How does a helical binder hold on to a surface where exposed hydrophobic side chains lie among charged groups and loop backbone? It has to cover the nonpolar patches while leaving the polar groups a partner or access to water. That is the problem posed by this site on a CPA1 family monovalent cation:H+ antiporter, and the binder is a 94-residue miniprotein that meets it with two helices.

The target, possibly a single domain of the protein: MAFGRTSPRDLPLFADLSGREIKDIFRAGEEVSVPAGWSLILEQTPPDAAYLILAGTASVRVKGEEIAELGPGDIAGEVAVRQNRLRTATVTARSRLQLLHFTREKFDDLTTRLPNFRDAIDATIAERRGPQPNA

The starting binder: MNMAADFDVSLVLARRAHILIVRGKDPASKEEARQNAVMVLRYMIDLVREGGASIASEESKRTLRDMYRESAGLDPRFDDVVRLLRELVRLVNN

Folding the sequences together gives this model.
């Protein structure tokens, strides 16, 4: 069983990606830590970032109601970034999070240049229950 | 050490909350934004106290000054946010 934070290559999101693709993803993002209780994404704000969760969990709320939980390998905020629309969900750290933070520009570049990464993100989102509001 | 990266991401989150506080229309959303801004700004102050003003880029320093300037005339319920912004601006510019 895992001993705390999993190696980046052990995340399901990366299972079909090459070492070079994973390296490119980590170069484009910033590794950061966020305490429990912080909101990464607030409803009705512009889509200027996306977050890959490396460790920890976050809640997704729409109009105050929790509709989903995100964990390691999940992306928060990608739908609003890709659609260039206001956020419709709030994403709040349930535990301390280890994240890979991408600016909108870097996230768009990655998903254009690395179609396997885009496909892995889409597959991850498709596995989650119900509609994914643009967070 | 990732203190500079933590500071930069924290600033993104603080700026997002601040936009809602300054320009938002919904009182409940503005109150949630206030709570988040307070938590994030306090963390950022702690980061600067530990890591020094140099963890903030010149761009980040400008953003913080702009946020503080844009806080003029806010409802007194946001005085805690304005006070924390003022302190953070002071710390990163010294």
């Amino acid at each position: 069983m895992a001993f705390g934070r999993t190696s980046p290559r052990d995340l399901p999101l990366f299972a079909d990606l090459s070492g070079r693709e994973i390296k490119d993803i980590f170069r484009a993002g910033e590794e950061v830590s966020v305490p429990a209780g912080w909101s990464l994404i607030l409803e009705q704000t512009p889509p200027d970032a996306a977050y890959l969760i490396l460790a920890g969990t976050a809640s997704v709320r729409v109009k105050g109601e929790e509709i989903a939980e995100l964990g390691p390998g999940d992306i928060a905020g990608e739908v609003a970034v890709r659609q260039n629309r206001l956020r419709t969900a709030t994403v709040t750290a349930r535990s301390r999070l280890q994240l890979l933070h991408f600016t909108r520009e870097k996230f768009d570049d990655l998903t254009t240049r690395l179609p396997n990464f885009r496909d892995a993100i889409d597959a991850t989102i498709a596995e989650r229950r119900g509609p994914q509001p643009n967070a | 050490m990732n203190m500079a990266a933590d500071f930069d991401v924290s600033l993104v989150l603080a700026r997002r909350a601040h936009i809602l506080i300054v320009r938002g229309k919904d009182p409940a959303s503005k109150e949630e934004a206030r709570q988040n801004a307070v938590m994030v700004l306090r963390y950022m102050i702690d980061l600067v106290r530990e890591g020094g003003a140099s963890i903030a880029s010149e761009e980040s320093k400008r953003t913080l000054r702009d946020m503080y300037r844009e806080s003029a005339g806010l409802d007194p319920r946001f005085d805690d946010v304005v006070r924390l912004l003022r302190e953070l601006v002071r710390l990163v510019n010294n």

All structures and binding effects here are computed rather than measured, and may be mistaken.

The first trial substitutes D to L at position 6, in the binder's first helix. With it in place, predicted binding is weaker than for the baseline, the best design so far, which for now is the starting binder. D6 only grazes the target's E31, V32 and S33, so a leucine may find little to bury itself against. The variant cannot be placed reliably on the target, leaving its contacts unknown.

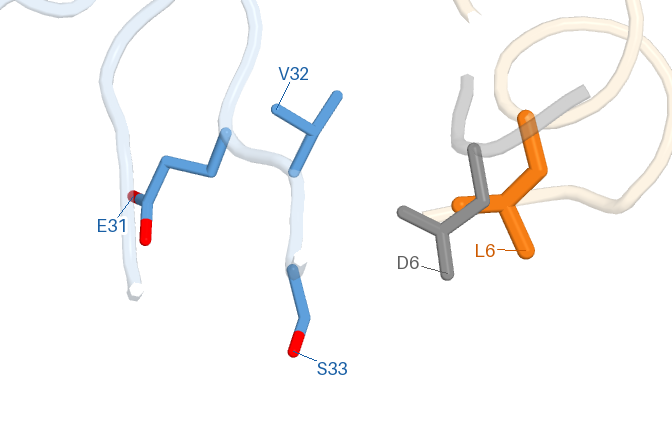
D to L at position 6 near target E31, V32 and S33, with the old side chain gray, the new one orange and target residues blue. In every panel, a dashed line is a polar contact in that particular model; the text follows the consensus of the predictions, so the two can differ.

The thing to know about N to I at position 36 with Y to M at position 43 is that the pair weakens the predicted interaction. In the baseline's second helix, N36 hydrogen-bonds to target S39 and Y43 rests on target W38. The variant gives up both an amide and a ring, and either loss could be responsible.

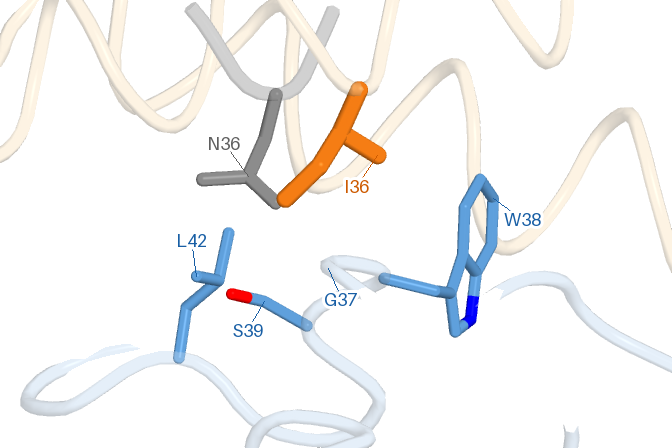
N to I at position 36, with target G37, W38, S39 and L42.

The binder is next modified through A to L at position 5, and its predicted affinity falls. A5 sits in the first helix, just reaching target E30 and V32. Leucine may be too bulky or too greasy beside that glutamate, though there is no dependable model of the complex to check.

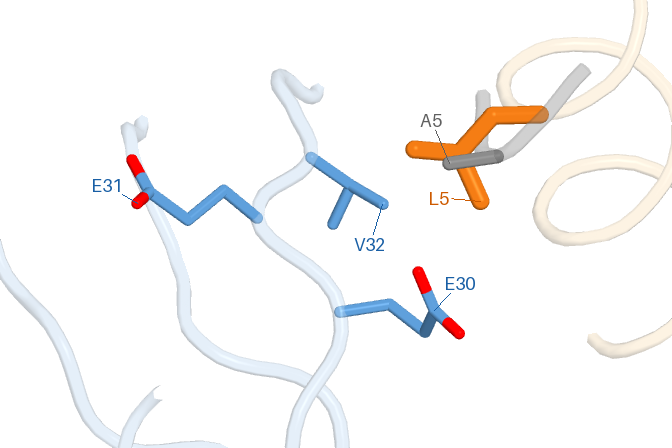
A to L at position 5, with target E30, E31 and V32.

Consider M to V at position 39. Relative to the baseline, computed affinity is lowered. The binder's M39 lies against target W38, and valine, shorter and less suited to a helix, probably cannot reach the indole ring as well.

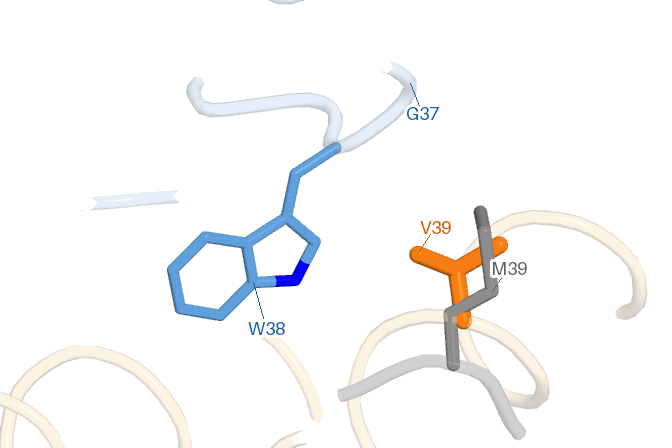
M to V at position 39, with target G37 and W38.

With N to M at position 36, the binder is expected to bind much as before. The hydrogen bonds to target S39 give way to packing against W38 and S39. Elsewhere, binder E32 meets target T90 but nears the like-charged E43, while binder V9 and L13 lose touch with target H101 and L40, respectively. Gains and losses seem to cancel, and the baseline keeps its asparagine.

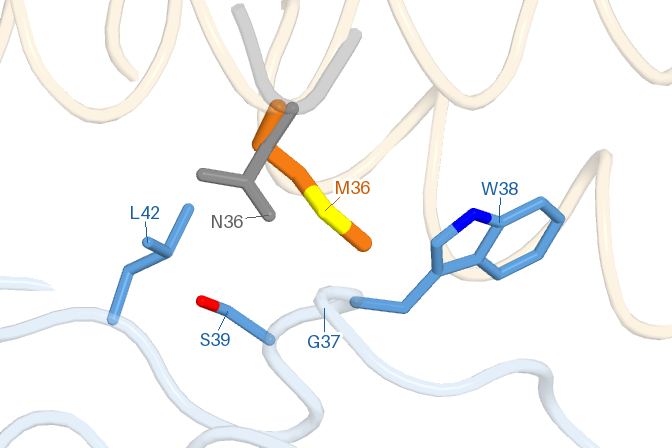
N to M at position 36, with target G37, W38, S39 and L42.

With V to W at position 40 in place, predicted binding is weaker than for the baseline. Binder V40 already sits against target W38, so a much larger side chain may have nowhere to go. Extra hydrophobic surface is useful only where it fits.

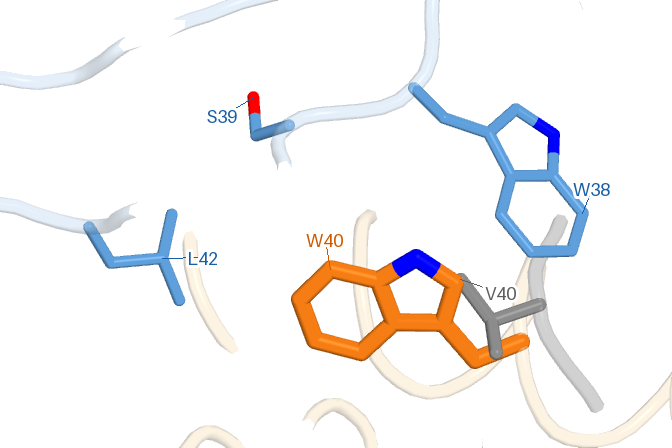
V to W at position 40, with target W38, S39 and L42.

Combining A to M at position 5 with Y to I at position 43 weakens the modelled interaction. One substitution adds bulk near target E30 and V32, as leucine does there, and the other takes a ring away from target W38. No clear binding arrangement emerges, and the two effects cannot be separated.

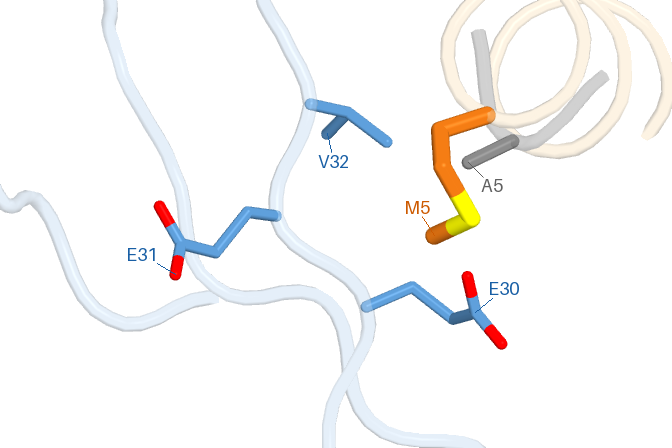
A to M at position 5, laid onto the baseline's pose, with target E30, E31 and V32.

When the substitution is A to M at position 17, predicted affinity falls. This first-helix alanine only brushes target L42. A light contact need not mean spare room, and methionine may crowd either the target or the binder's own helices.

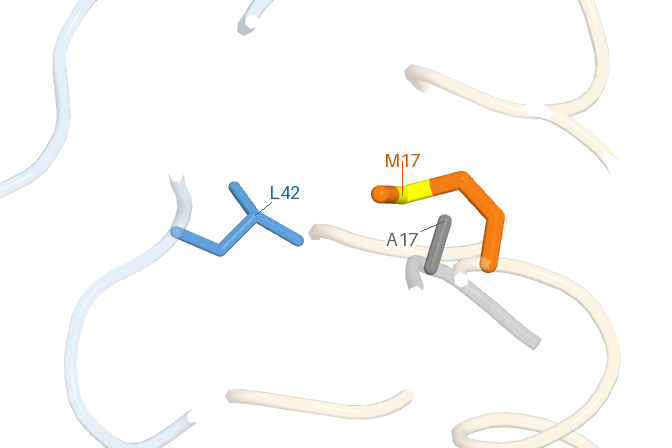
A to M at position 17, with target L42.

Consider A to S at position 5 together with R to L at position 16. Computed affinity is lower than the baseline's. Serine makes a peripheral contact more polar, while leucine removes the salt bridge between binder R16 and target D48. It is tempting to blame the bridge, but a double substitution cannot establish that.

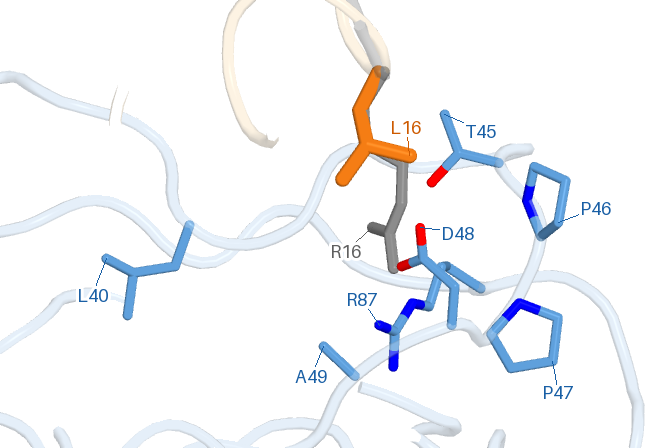
R to L at position 16, with target residues including T45, D48 and R87.

With Y to F at position 43, the prediction is that the binder may well bind just as before. Phenylalanine keeps the contact with target W38 and also meets P35, which suggests that the tyrosine hydroxyl contributes little. The starting design remains the baseline.

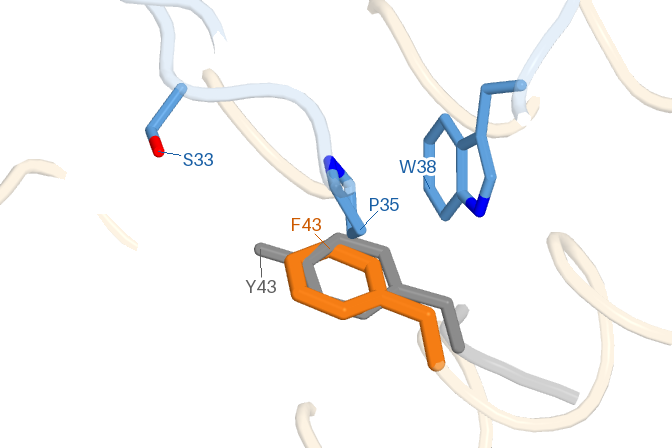
Y to F at position 43, with target S33, P35 and W38.

With R to V at position 15 and M to K at position 39 in place, predicted binding is weaker. Binder R15 has no consistent partner on the target, though valine could unsettle its helix. Lysine puts a charge where methionine covers target W38. That cost would agree with the valine trial at position 39, but it is not isolated here.

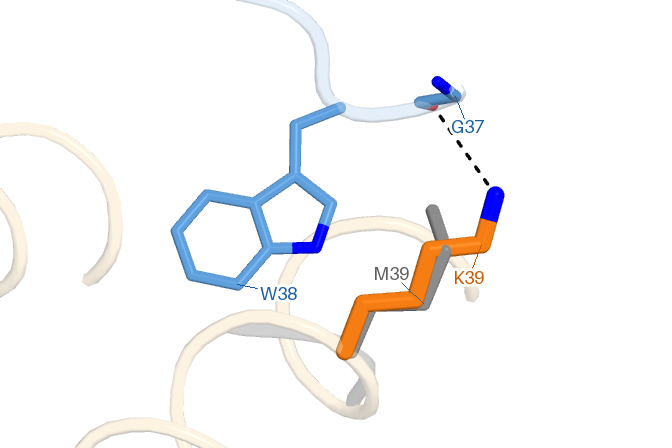
M to K at position 39, with target G37 and W38.

The thing to know about R to G at position 16 is that it greatly strengthens the predicted interaction. The arginine pairs with target D48, but also lies close to the positive charge of target R87. Glycine does neither, making only glancing contact with target L42 and T45. Relief from repulsion or crowding plausibly outweighs the lost salt bridge. Leucine also removes the charge, so its poorer result may reflect its bulk or the accompanying serine. The G16 variant becomes the baseline.

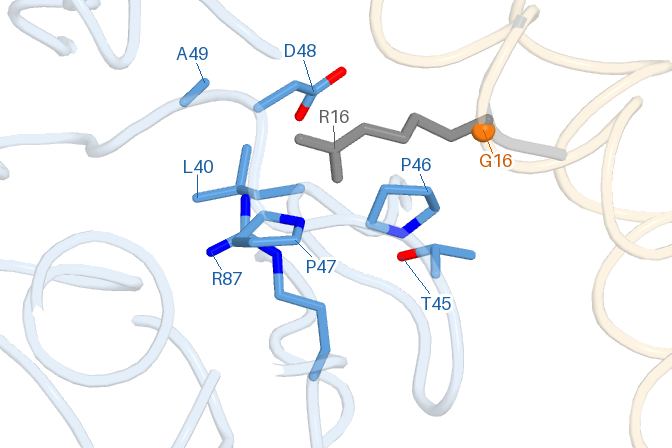
R to G at position 16, with target residues including T45, D48 and R87.

This baseline is modified through D to E at position 6 and I to Y at position 19, and its predicted affinity rises sharply. Binder E6 skims target V32 and S33 just as the aspartate does. Where I19 scarcely reaches target P46, Y19 lies against both T45 and P46. Aromatic rings pack well on proline, making tyrosine the likelier contributor, although neither substitution is tested alone. Both are carried forward.

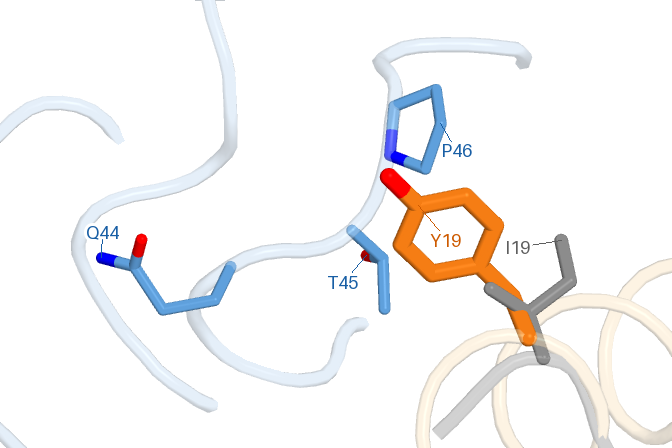
I to Y at position 19, with target Q44, T45 and P46.

Consider Y to L at position 19 with Y to I at position 43. Relative to the new baseline, computed affinity is much lower, and the binder has no well-defined position on the target. Two rings are gone, one from target T45 and P46 and one from target W38. Branched aliphatic chains apparently cannot replace a flat aromatic face at one or both places.

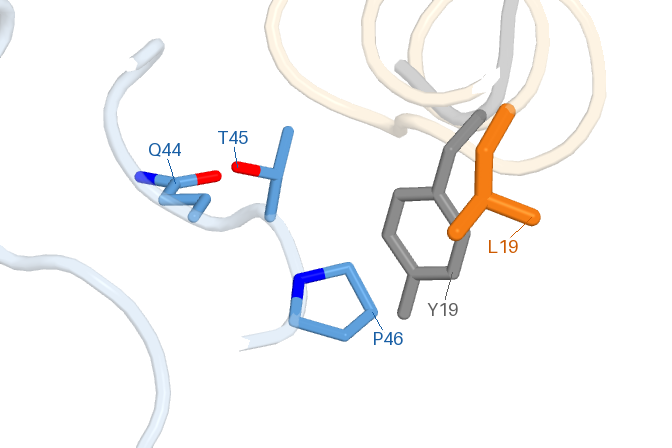
Y to L at position 19, with target Q44, T45 and P46.

With L to Y at position 20, the binder is expected to bind far less avidly. In the baseline, L20 nestles among target L42, Q44 and T45. Tyrosine retains only T45, and binder E32 also loses its contact with target L42. The ring seems too large for this spot, although the neighbouring position accepts one.

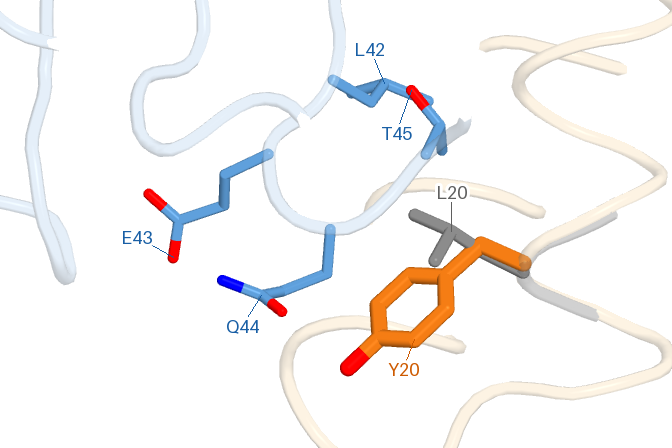
L to Y at position 20, with target L42, E43, Q44 and T45.

With N to R at position 2 in place, predicted binding is about the same as for the baseline. N2, in the binder's opening loop, lies at the fringe of target E30. Arginine could in principle pair with that acid, but it forms no lasting contact, perhaps because the chain end is mobile. It is not kept.

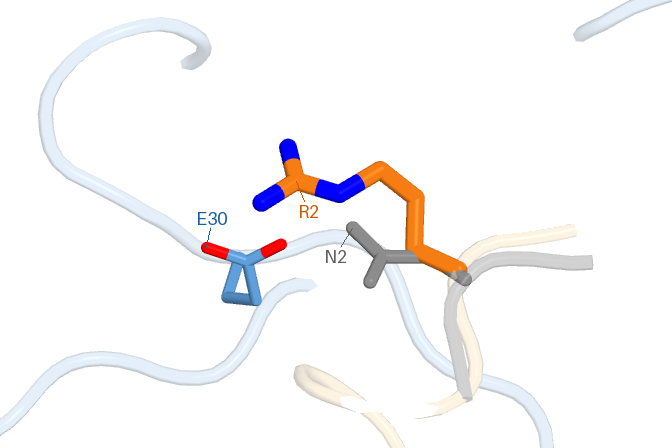
N to R at position 2, with target E30.

The thing to know about N to Q at position 36 is that it strengthens the predicted interaction. In the baseline, the asparagine hydrogen-bonds to both the backbone and the side chain of target S39. Glutamine keeps the backbone bond and trades the other for packing against that serine. Its extra methylene may allow a more comfortable fit, while its amide supplies a bond that methionine cannot. The substitution is kept.

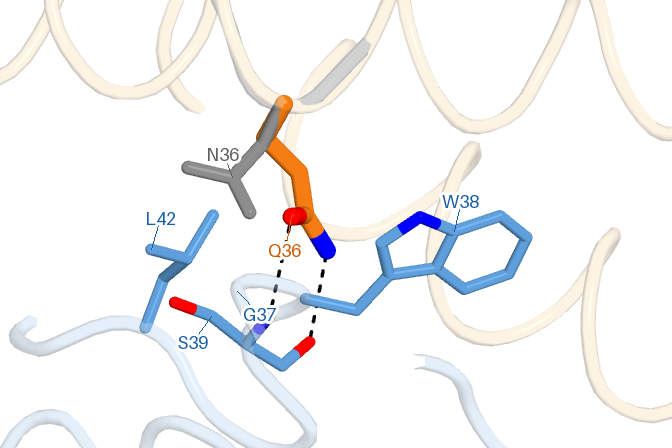
N to Q at position 36, with target G37, W38, S39 and L42.

The best design of the series therefore carries E6, G16, Y19 and Q36, and is predicted to bind far better than the starting binder. Its sequence is: MNMAAEFDVSLVLARGAHYLIVRGKDPASKEEARQQAVMVLRYMIDLVREGGASIASEESKRTLRDMYRESAGLDPRFDDVVRLLRELVRLVNN

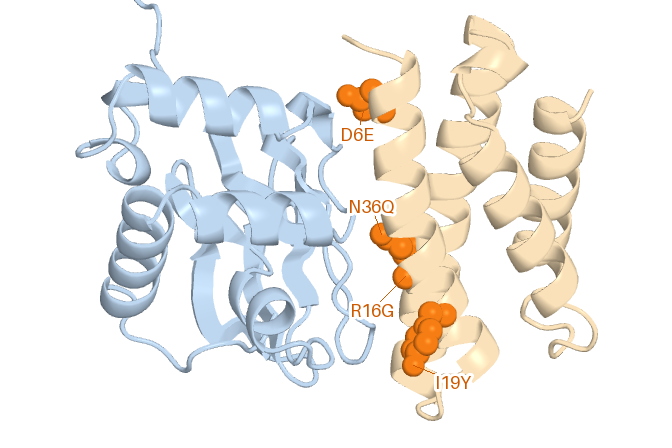
The final complex, with the target pale blue, the binder pale orange and side chains that differ from the start as orange spheres.

In this confidently modelled interface, the predictions favor nonpolar cover for target W38, supplied by binder L13, M39, V40 and Y43. They prefer a long, flexible side chain at position 39 and a compact one at 40, and accept either tyrosine or phenylalanine at 43. Along the target loop from L42 to P46, they favor glycine at binder position 16, an aromatic ring at 19 (tested only alongside other substitutions) and leucine at 20. At position 36, glutamine does best, both packing against target S39 and bonding to its backbone.

Around this core, binder A5 rests on target E30 and binder E6 hydrogen-bonds to the backbone of target S33. Binder V9 meets target V32 and H101, and binder E32 forms a salt bridge with target R61, though neither of these two positions is varied. The predictions argue against added bulk at positions 5, 17, 20 and 40, leucine in place of the acid at 6, and valine at 39. They also disfavor arginine at 16, where a salt bridge comes with a like charge close by.